The target is a matrixin family metalloprotease from Limosilactobacillus.

Target sequence: MLTQSWLHRITGKEVATPTKQNADQQTGAQDTPADARWEQNSATIYVNISNPVLKNATDTAIAQWNNTKSFTFKIVNDKNANISVSAVNDPNNGAAGLTNTSMNSVTGYYLHATVELNSYYLLNPAFGYSQERIVNTAEHELGHAIGLQHTNKISVMQPAGSYYPIQSRDIEAVKALYSRTPQPIIAENNSNR

Starting minibinder: MREEFDEFLKDFKELIEKYPDEAQEISDAFSEEFFGNPKFKGFIPEFNKFVLAQGLKVIPPNR

The predicted pose of the binder on its target:
């Protein structure tokens, strides 16, 4: 893929450059992105999906993350799990997947996360999602639920497209995150965006 | 907002006509601007239909 500067020329918008997203968090003592995470490298997860394609993709994504040995999702049948995954069919939403996290701002530990998979994009043949890309989308959202942020490098955490599954750099990012104490003073970032 | 969205699509269409070999790359850039602008949220189905009508792929974000 050739890099093009069409975006700023077309829209006059420099903020859409690759360095965006919490860019204003680069003031002095707040230069570091927040390291929000679970207290342990594991969390309970409730998969509230009835559609078999999306359920299979979610279960596969969970298994793939668990196989990295960097983080463990523990599937439970409990709506009060740490993480809840659901499906929506929302043609008025621009995102194929969406993760929201809540955290204790003092400790930087997550309290709860929700993951939504949007069947309008993922299951509609017009958008051309293969099963592999649906799995990659679920892996991406679960990566946010673990605490990972977007990157433009070859990664499951690229901000769009879902073209890559979990990569070695994603595994190393999770291991590094869970080797550190969270830094909640700068934790007001929008890492899930 | 109707006028702003119509002008956005007009610019998009003009560029893919001028640079047909790069149409998907242009579409990806316009999609990033479109989905990143909350004022365009009401036009999502129309934008997606337009992109698909050009024979191009819609690349929605993951958030």
């Amino acid at each position: 893929m050739l890099t093009q500067s069409w975006l700023h020329r077309i829209t006059g918008k420099e903020v859409a450059t690759p360095t965006k997203q919490n860019a204003d968090q680069q003031t002095g003592a707040q230069d570091t992105p927040a390291d929000a995470r679970w207290e342990q490298n594991s969390a309970t997860i409730y998969v509230n999906i009835s559609n078999p394609v999306l359920k299979n993709a979610t279960d596969t994504a969970i298994a793939q993350w668990n196989n990295t040995k960097s983080f463990t999702f523990k599937i439970v049948n409990d709506k009060n799990a740490n993480i809840s995954v659901s499906a929506v069919n929302d043609p008025n939403n621009g995102a194929a997947g969406l993760t929201n996290t809540s955290m204790n701002s003092v400790t930087g530990y997550y309290l709860h996360a929700t993951v939504e998979l949007n069947s309008y994009y993922l299951l509609n043949p017009a958008f051309g999602y293969s099963q592999e890309r649906i799995v990659n989308t679920a892996e991406h959202e679960l990566g946010h639920a673990i605490g990972l942020q977007h990157t433009n490098k070859i990664s499951v955490m690229q901000p769009a497209g879902s073209y890559y599954p979990i990569q070695s750099r994603d595994i190393e990012a999770v291991k590094a995150l869970y080797s550190r104490t969270p830094q909640p003073i700068i934790a007001e970032n929008n890492s899930n965006r | 907002m109707r006028e702003e969205f119509d002008e956005f699509l007009k610019d998009f269409k003009e560029l893919i006509e001028k640079y047909p070999d790069e149409a998907q790359e242009i579409s990806d850039a316009f999609s990033e601007e479109f989905f990143g602008n909350p004022k365009f949220k009401g036009f999502i189905p129309e934008f997606n239909k337009f992109v698909l009508a050009q024979g191009l792929k819609v690349i929605p974000p993951n958030r």

Every structure and outcome below is computed, and none has been confirmed by experiment.

With Lys41Leu + Ile44Lys + Leu52Met + Pro61Ile, the binder is predicted to hold the target far less tightly. In the starting design, its Ile44 rests against target Asn93 and its Leu52 against Ala126 and Phe127, while its Lys41 only grazes Asn92. Pro61, in the binder's C-terminal tail, lies on target Gly94 and shares a backbone hydrogen bond with Ala96. The variant cannot be placed reliably. Losing proline's rigidity may contribute, but the four substitutions cannot be separated. The starting design remains the template, the design on which the next step builds.

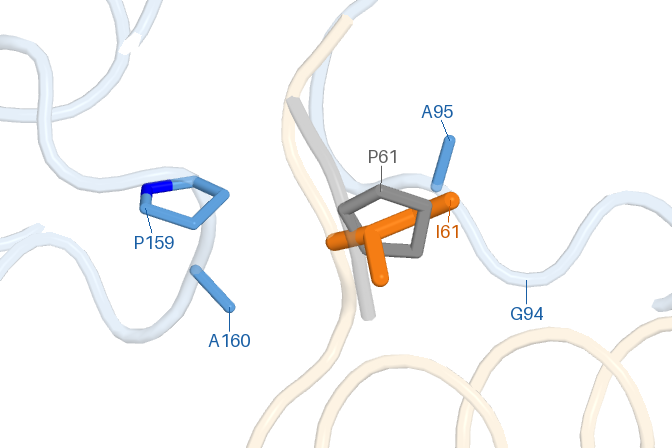
Pro61Ile, with the old side chain in gray, the new in orange, and target Gly94, Ala95, Pro159 and Ala160 in blue. The close-ups each come from a single predicted structure, whose polar contacts are dashed; the description keeps to bonds found in a majority of the models.

For Lys41Thr + Ile59Gln, the computed verdict is a loss. Binder position 41 still just brushes target Asn92. In the tail, Ile59 lay against target Ala160, whereas Gln59 touches and hydrogen-bonds to Tyr163. The binder shifts, picking up contacts with target Trp6, Ile10 and Thr11, but these apparently do not make up for the original fit.

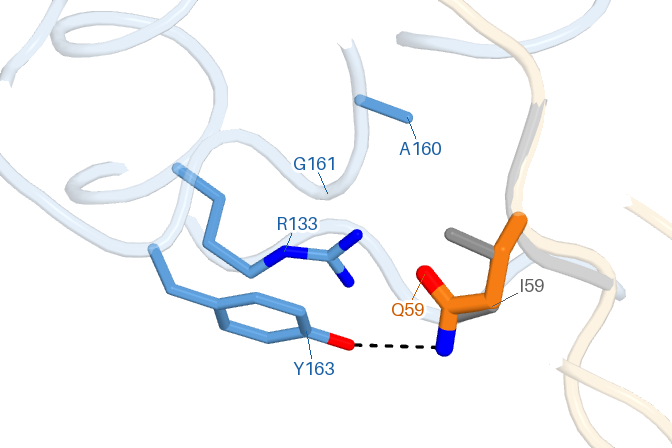
Ile59Gln beside target Ala160, Gly161 and Tyr163.

Should the binder carry Ser31Gly + Arg63Tyr, its affinity is expected to hold steady, so the template stays. Binder position 31, in helix 2, has no lasting contact either way. Tyr63, like the arginine, sits on target Ala95 and forms backbone hydrogen bonds with Gly97 and Thr99. Those bonds need no particular side chain, which probably explains the tolerance.

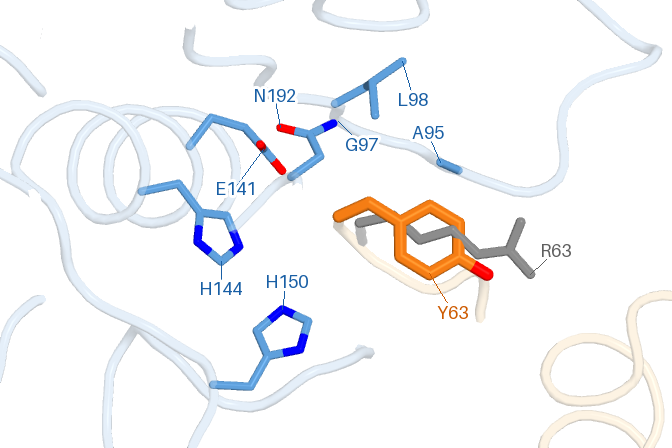
Arg63Tyr among target Ala95, Gly97, Leu98 and His144.

In the model, Asn48Leu + Asn62Ser renders the binder far less sticky, with no dependable binding arrangement. Binder Asn48, in helix 3, had hydrogen-bonded to target Tyr121 and leaned on Phe127. Binder Asn62 had lain against target His140, hydrogen-bonding to Ser162 and, through its backbone, to His150 and Pro159. Leucine's side chain cannot hydrogen-bond and serine's has less reach, so either could be responsible.

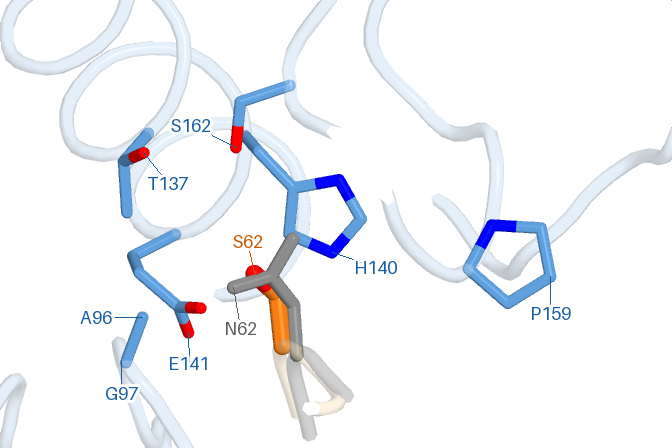
Asn62Ser near target His140, Pro159 and Ser162.

With Pro60Ile + Asn62Tyr, predicted binding is weaker, and the binder's placement is again uncertain. The template's Pro60 rests on target Tyr121. Isoleucine may loosen the tail, and tyrosine may be too bulky for the asparagine's place beside target His140.

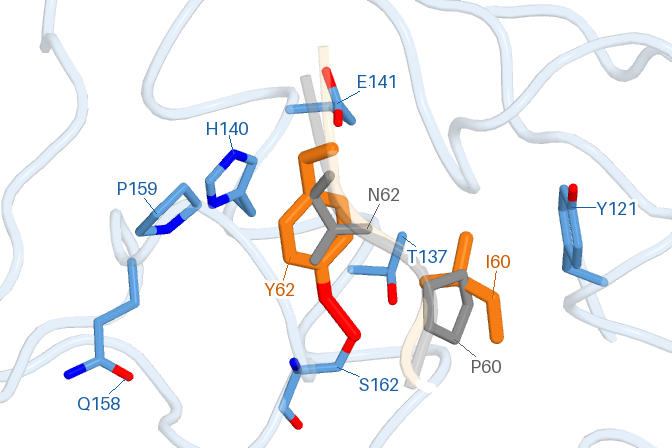
Pro60Ile + Asn62Tyr with target Tyr121, His140 and Pro159.

Next comes Leu15Glu + Asn62Thr, and the computed verdict is neutral. In binder helix 1, Glu15 turns a faint contact with target Arg9 into a salt bridge. Binder Thr62 loses the bond to target Ser162, but keeps the other contacts and adds hydrogen bonds to His140 and the Pro159 backbone. A compact polar residue seems to fit here, though neither substitution is kept.

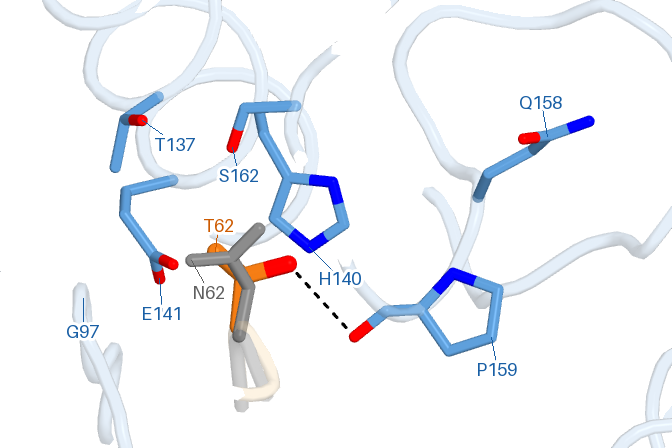
Asn62Thr beside target His140, Pro159 and Ser162.

Should the binder carry Phe12Leu + Ser27Ala, its affinity is predicted to rise, and this becomes the template. Neither position, in helices 1 and 2 respectively, steadily touches the target before or after. Binder Pro60 gains a contact with target Tyr129, but it did so in both neutral steps too. The contacts therefore leave the gain unexplained, although leucine and alanine both favor helices and may steady the fold.

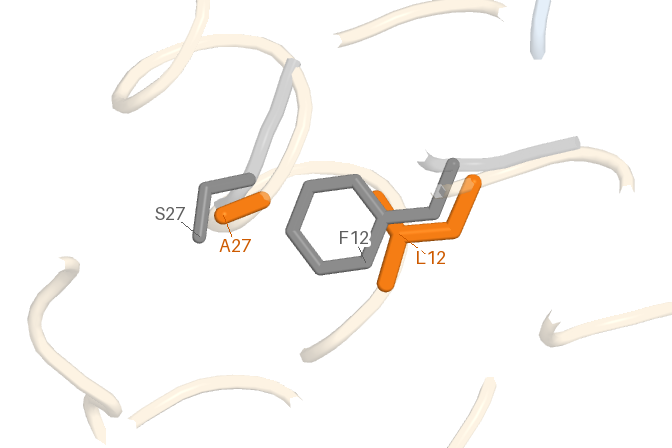
Phe12Leu + Ser27Ala, with no target residue near enough to show.

Ile26Lys + Glu33His makes the modelled binder less sticky. Both sit in helix 2. Lys26 touches target Ile10 as the isoleucine did, while His33 meets target Trp6 and hydrogen-bonds to Arg9, where glutamate had no regular partner. Putting a charge against hydrophobic Ile10 may cost more than the new contacts return.

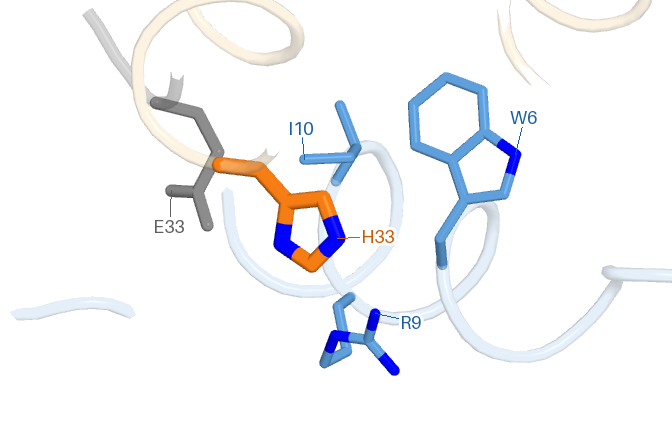
Glu33His facing target Trp6, Arg9 and Ile10.

With Glu33Met + Phe35Met, the binder is predicted to grip less tightly. Its Met33 gains a contact with target Ile10, and its Met35 still lies on Gly94. Glycine leaves the backbone exposed, and a flat ring may cover that surface better than a flexible chain. Alternatively, losing binder Glu33 may matter, as this step and the previous one both remove it.

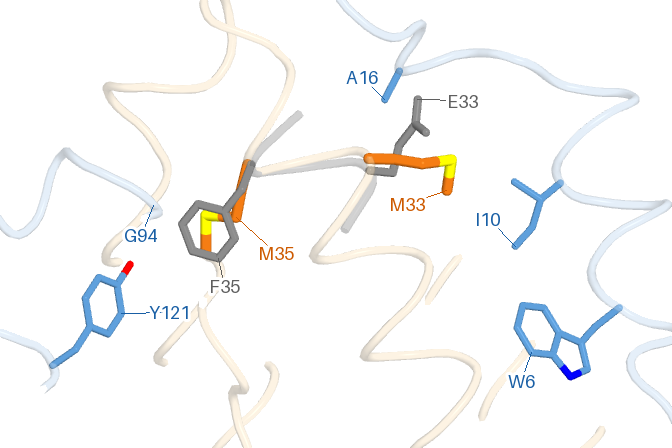
Glu33Met + Phe35Met with target Trp6, Ile10 and Gly94.

For Asn48Tyr + Val58Tyr + Pro61Val + Arg63Leu, the computed verdict is a large loss, and no trustworthy complex emerges. Binder Asn48 and Val58 both touched target Phe127, so two tyrosines might crowd it. Binder Pro61 and Arg63 paired their backbones with target Ala96, Gly97 and Thr99, an arrangement that losing the proline could unsettle.

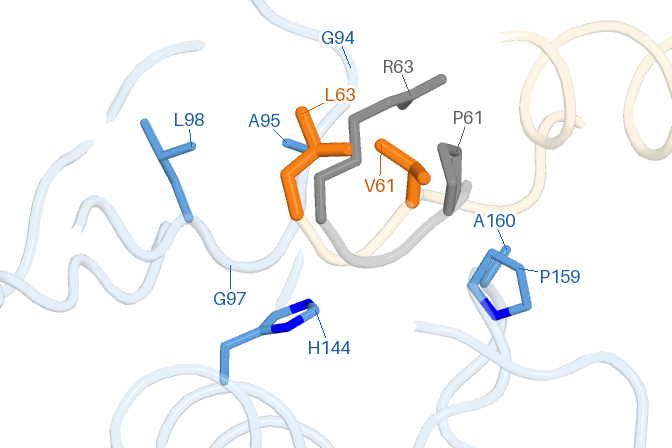
Pro61Val + Arg63Leu near target Gly94, Ala95 and Gly97.

Should the binder carry Asp11Leu + Asp28Glu + Lys57Leu + Asn62Thr, its affinity is expected to fall. The first three positions had no stable contacts. Now Leu57 reaches target Phe127, Glu28 skims target Tyr163, and Leu11 remains unengaged. Thr62 makes the same contacts as in its earlier, neutral appearance, so the interface offers no clear cause.

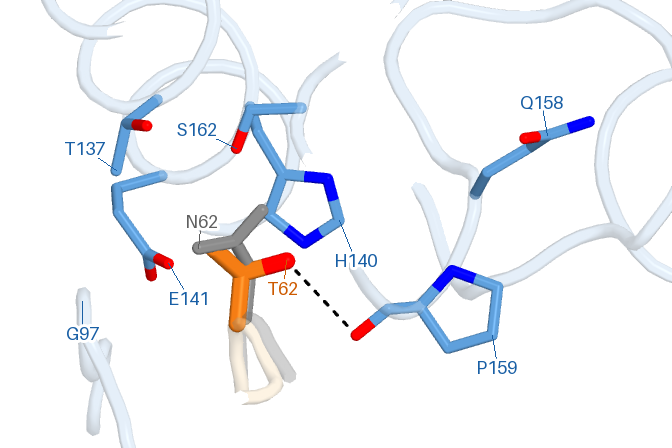
Asn62Thr among target His140, Glu141, Pro159 and Ser162.

In the model, Glu7Lys + Ala29Glu leaves the binder about as sticky as before, and the template is unchanged. Binder position 7 has no steady partner with either charge, while position 29 trades target Trp6 for Leu7, apparently an even exchange.

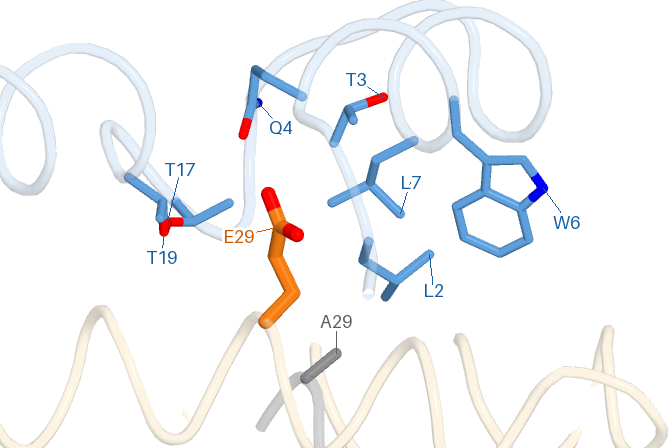
Ala29Glu near target Leu2, Trp6 and Leu7.

With Asp11Gly + Ala29Leu, the binder is predicted to bind about as tightly, and again the template stays. Its position 11 still makes no lasting contact. Leu29 gives up alanine's contact with target Trp6 and only grazes Leu2, suggesting that the lost contact is dispensable.

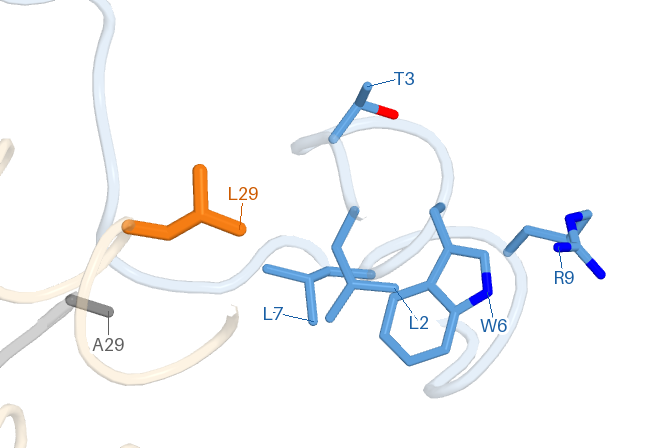
Ala29Leu beside target Leu2, Trp6 and Arg9.

For Asp11Glu + Ser31Met, the computed verdict is a gain, and both join the template. The longer Glu11 just reaches target Thr11, while Met31, like serine, has no consistent partner. Elsewhere, binder Leu15 and Ile26 now meet target Thr11, and binder Glu22 meets Trp6. The benefit may be indirect, with the binder settling better against this end of the target.

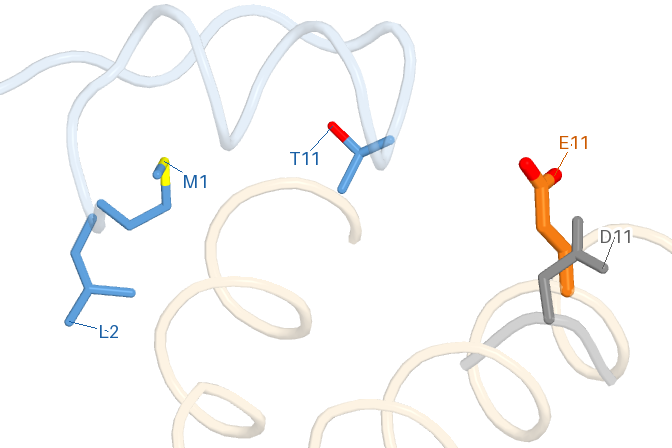
Asp11Glu with target Met1, Leu2 and Thr11.

Should the binder carry Glu22Asp + Ala29Ile + Phe35Tyr + Asn48Glu, its predicted affinity rises, and all four are kept. Binder Ala29, which in this template touches target Lys13, becomes an isoleucine lying against Arg9 and Ile10. Binder Glu48 keeps the hydrogen bond to target Tyr121 and the contact with Phe127, and now also presses against Tyr121. Tyr35 retains a ring over target Gly94. The shorter Asp22 lets go of target Leu2 and Trp6, and binder Leu15 and Tyr19 lose contacts too. Better packing at 29 and 48 may outweigh these losses, though no substitution is tested alone.

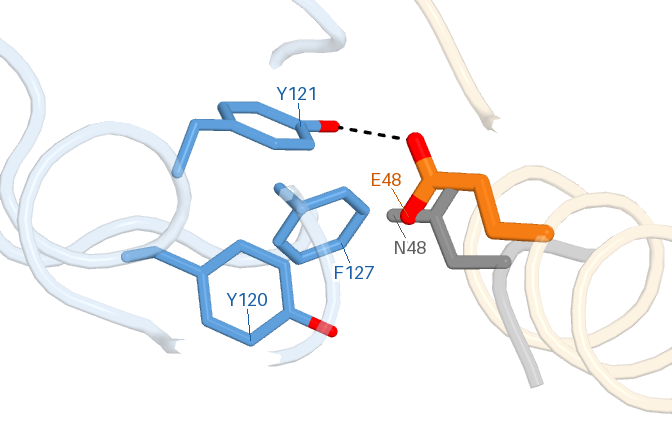
Asn48Glu beside target Tyr120, Tyr121 and Phe127.

The best design overall carries Asp11Glu + Phe12Leu + Glu22Asp + Ser27Ala + Ala29Ile + Ser31Met + Phe35Tyr + Asn48Glu. It is predicted to bind far better than the start, through a confidently modelled interface.

Final sequence: MREEFDEFLKELKELIEKYPDDAQEIADIFMEEFYGNPKFKGFIPEFEKFVLAQGLKVIPPNR

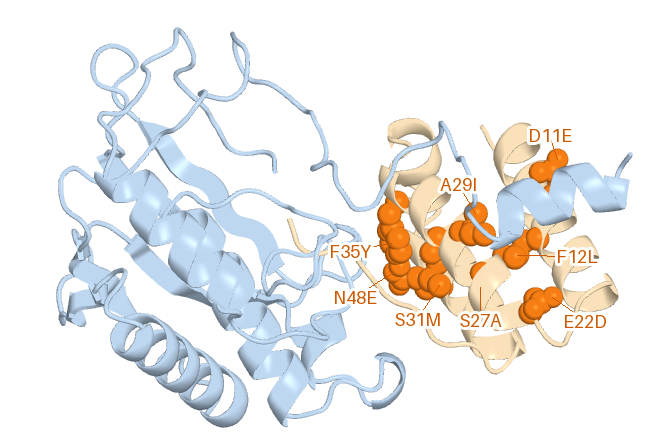
The final complex, with the target pale blue, the binder pale orange and the substituted side chains as orange spheres.

Against this target, the predictions favor an intact binder tail whose backbone pairs with target Ala96, Gly97, Thr99 and Pro159. That means hydrophobic residues at 58 and 59, prolines at 60 and 61, and asparagine at 62, with threonine a possible alternative. Position 63 accepts arginine or tyrosine.

On the binder's helices, they favor a hydrogen-bonding glutamate or asparagine at 48 for target Tyr121, leucine at 52 for Phe127, an aromatic ring at 35 and isoleucine at 44 for Gly94, and isoleucines at 26 and the more tolerant 29 for Ile10. Helix-friendly residues away from the interface may also help. Designs fare worse when they replace the tail prolines, put serine or tyrosine at 62, leucine or tyrosine at 48, or lysine at 26 or 44, or give up Glu33. All of these came alongside other substitutions, so each is a risk to avoid rather than an established cause.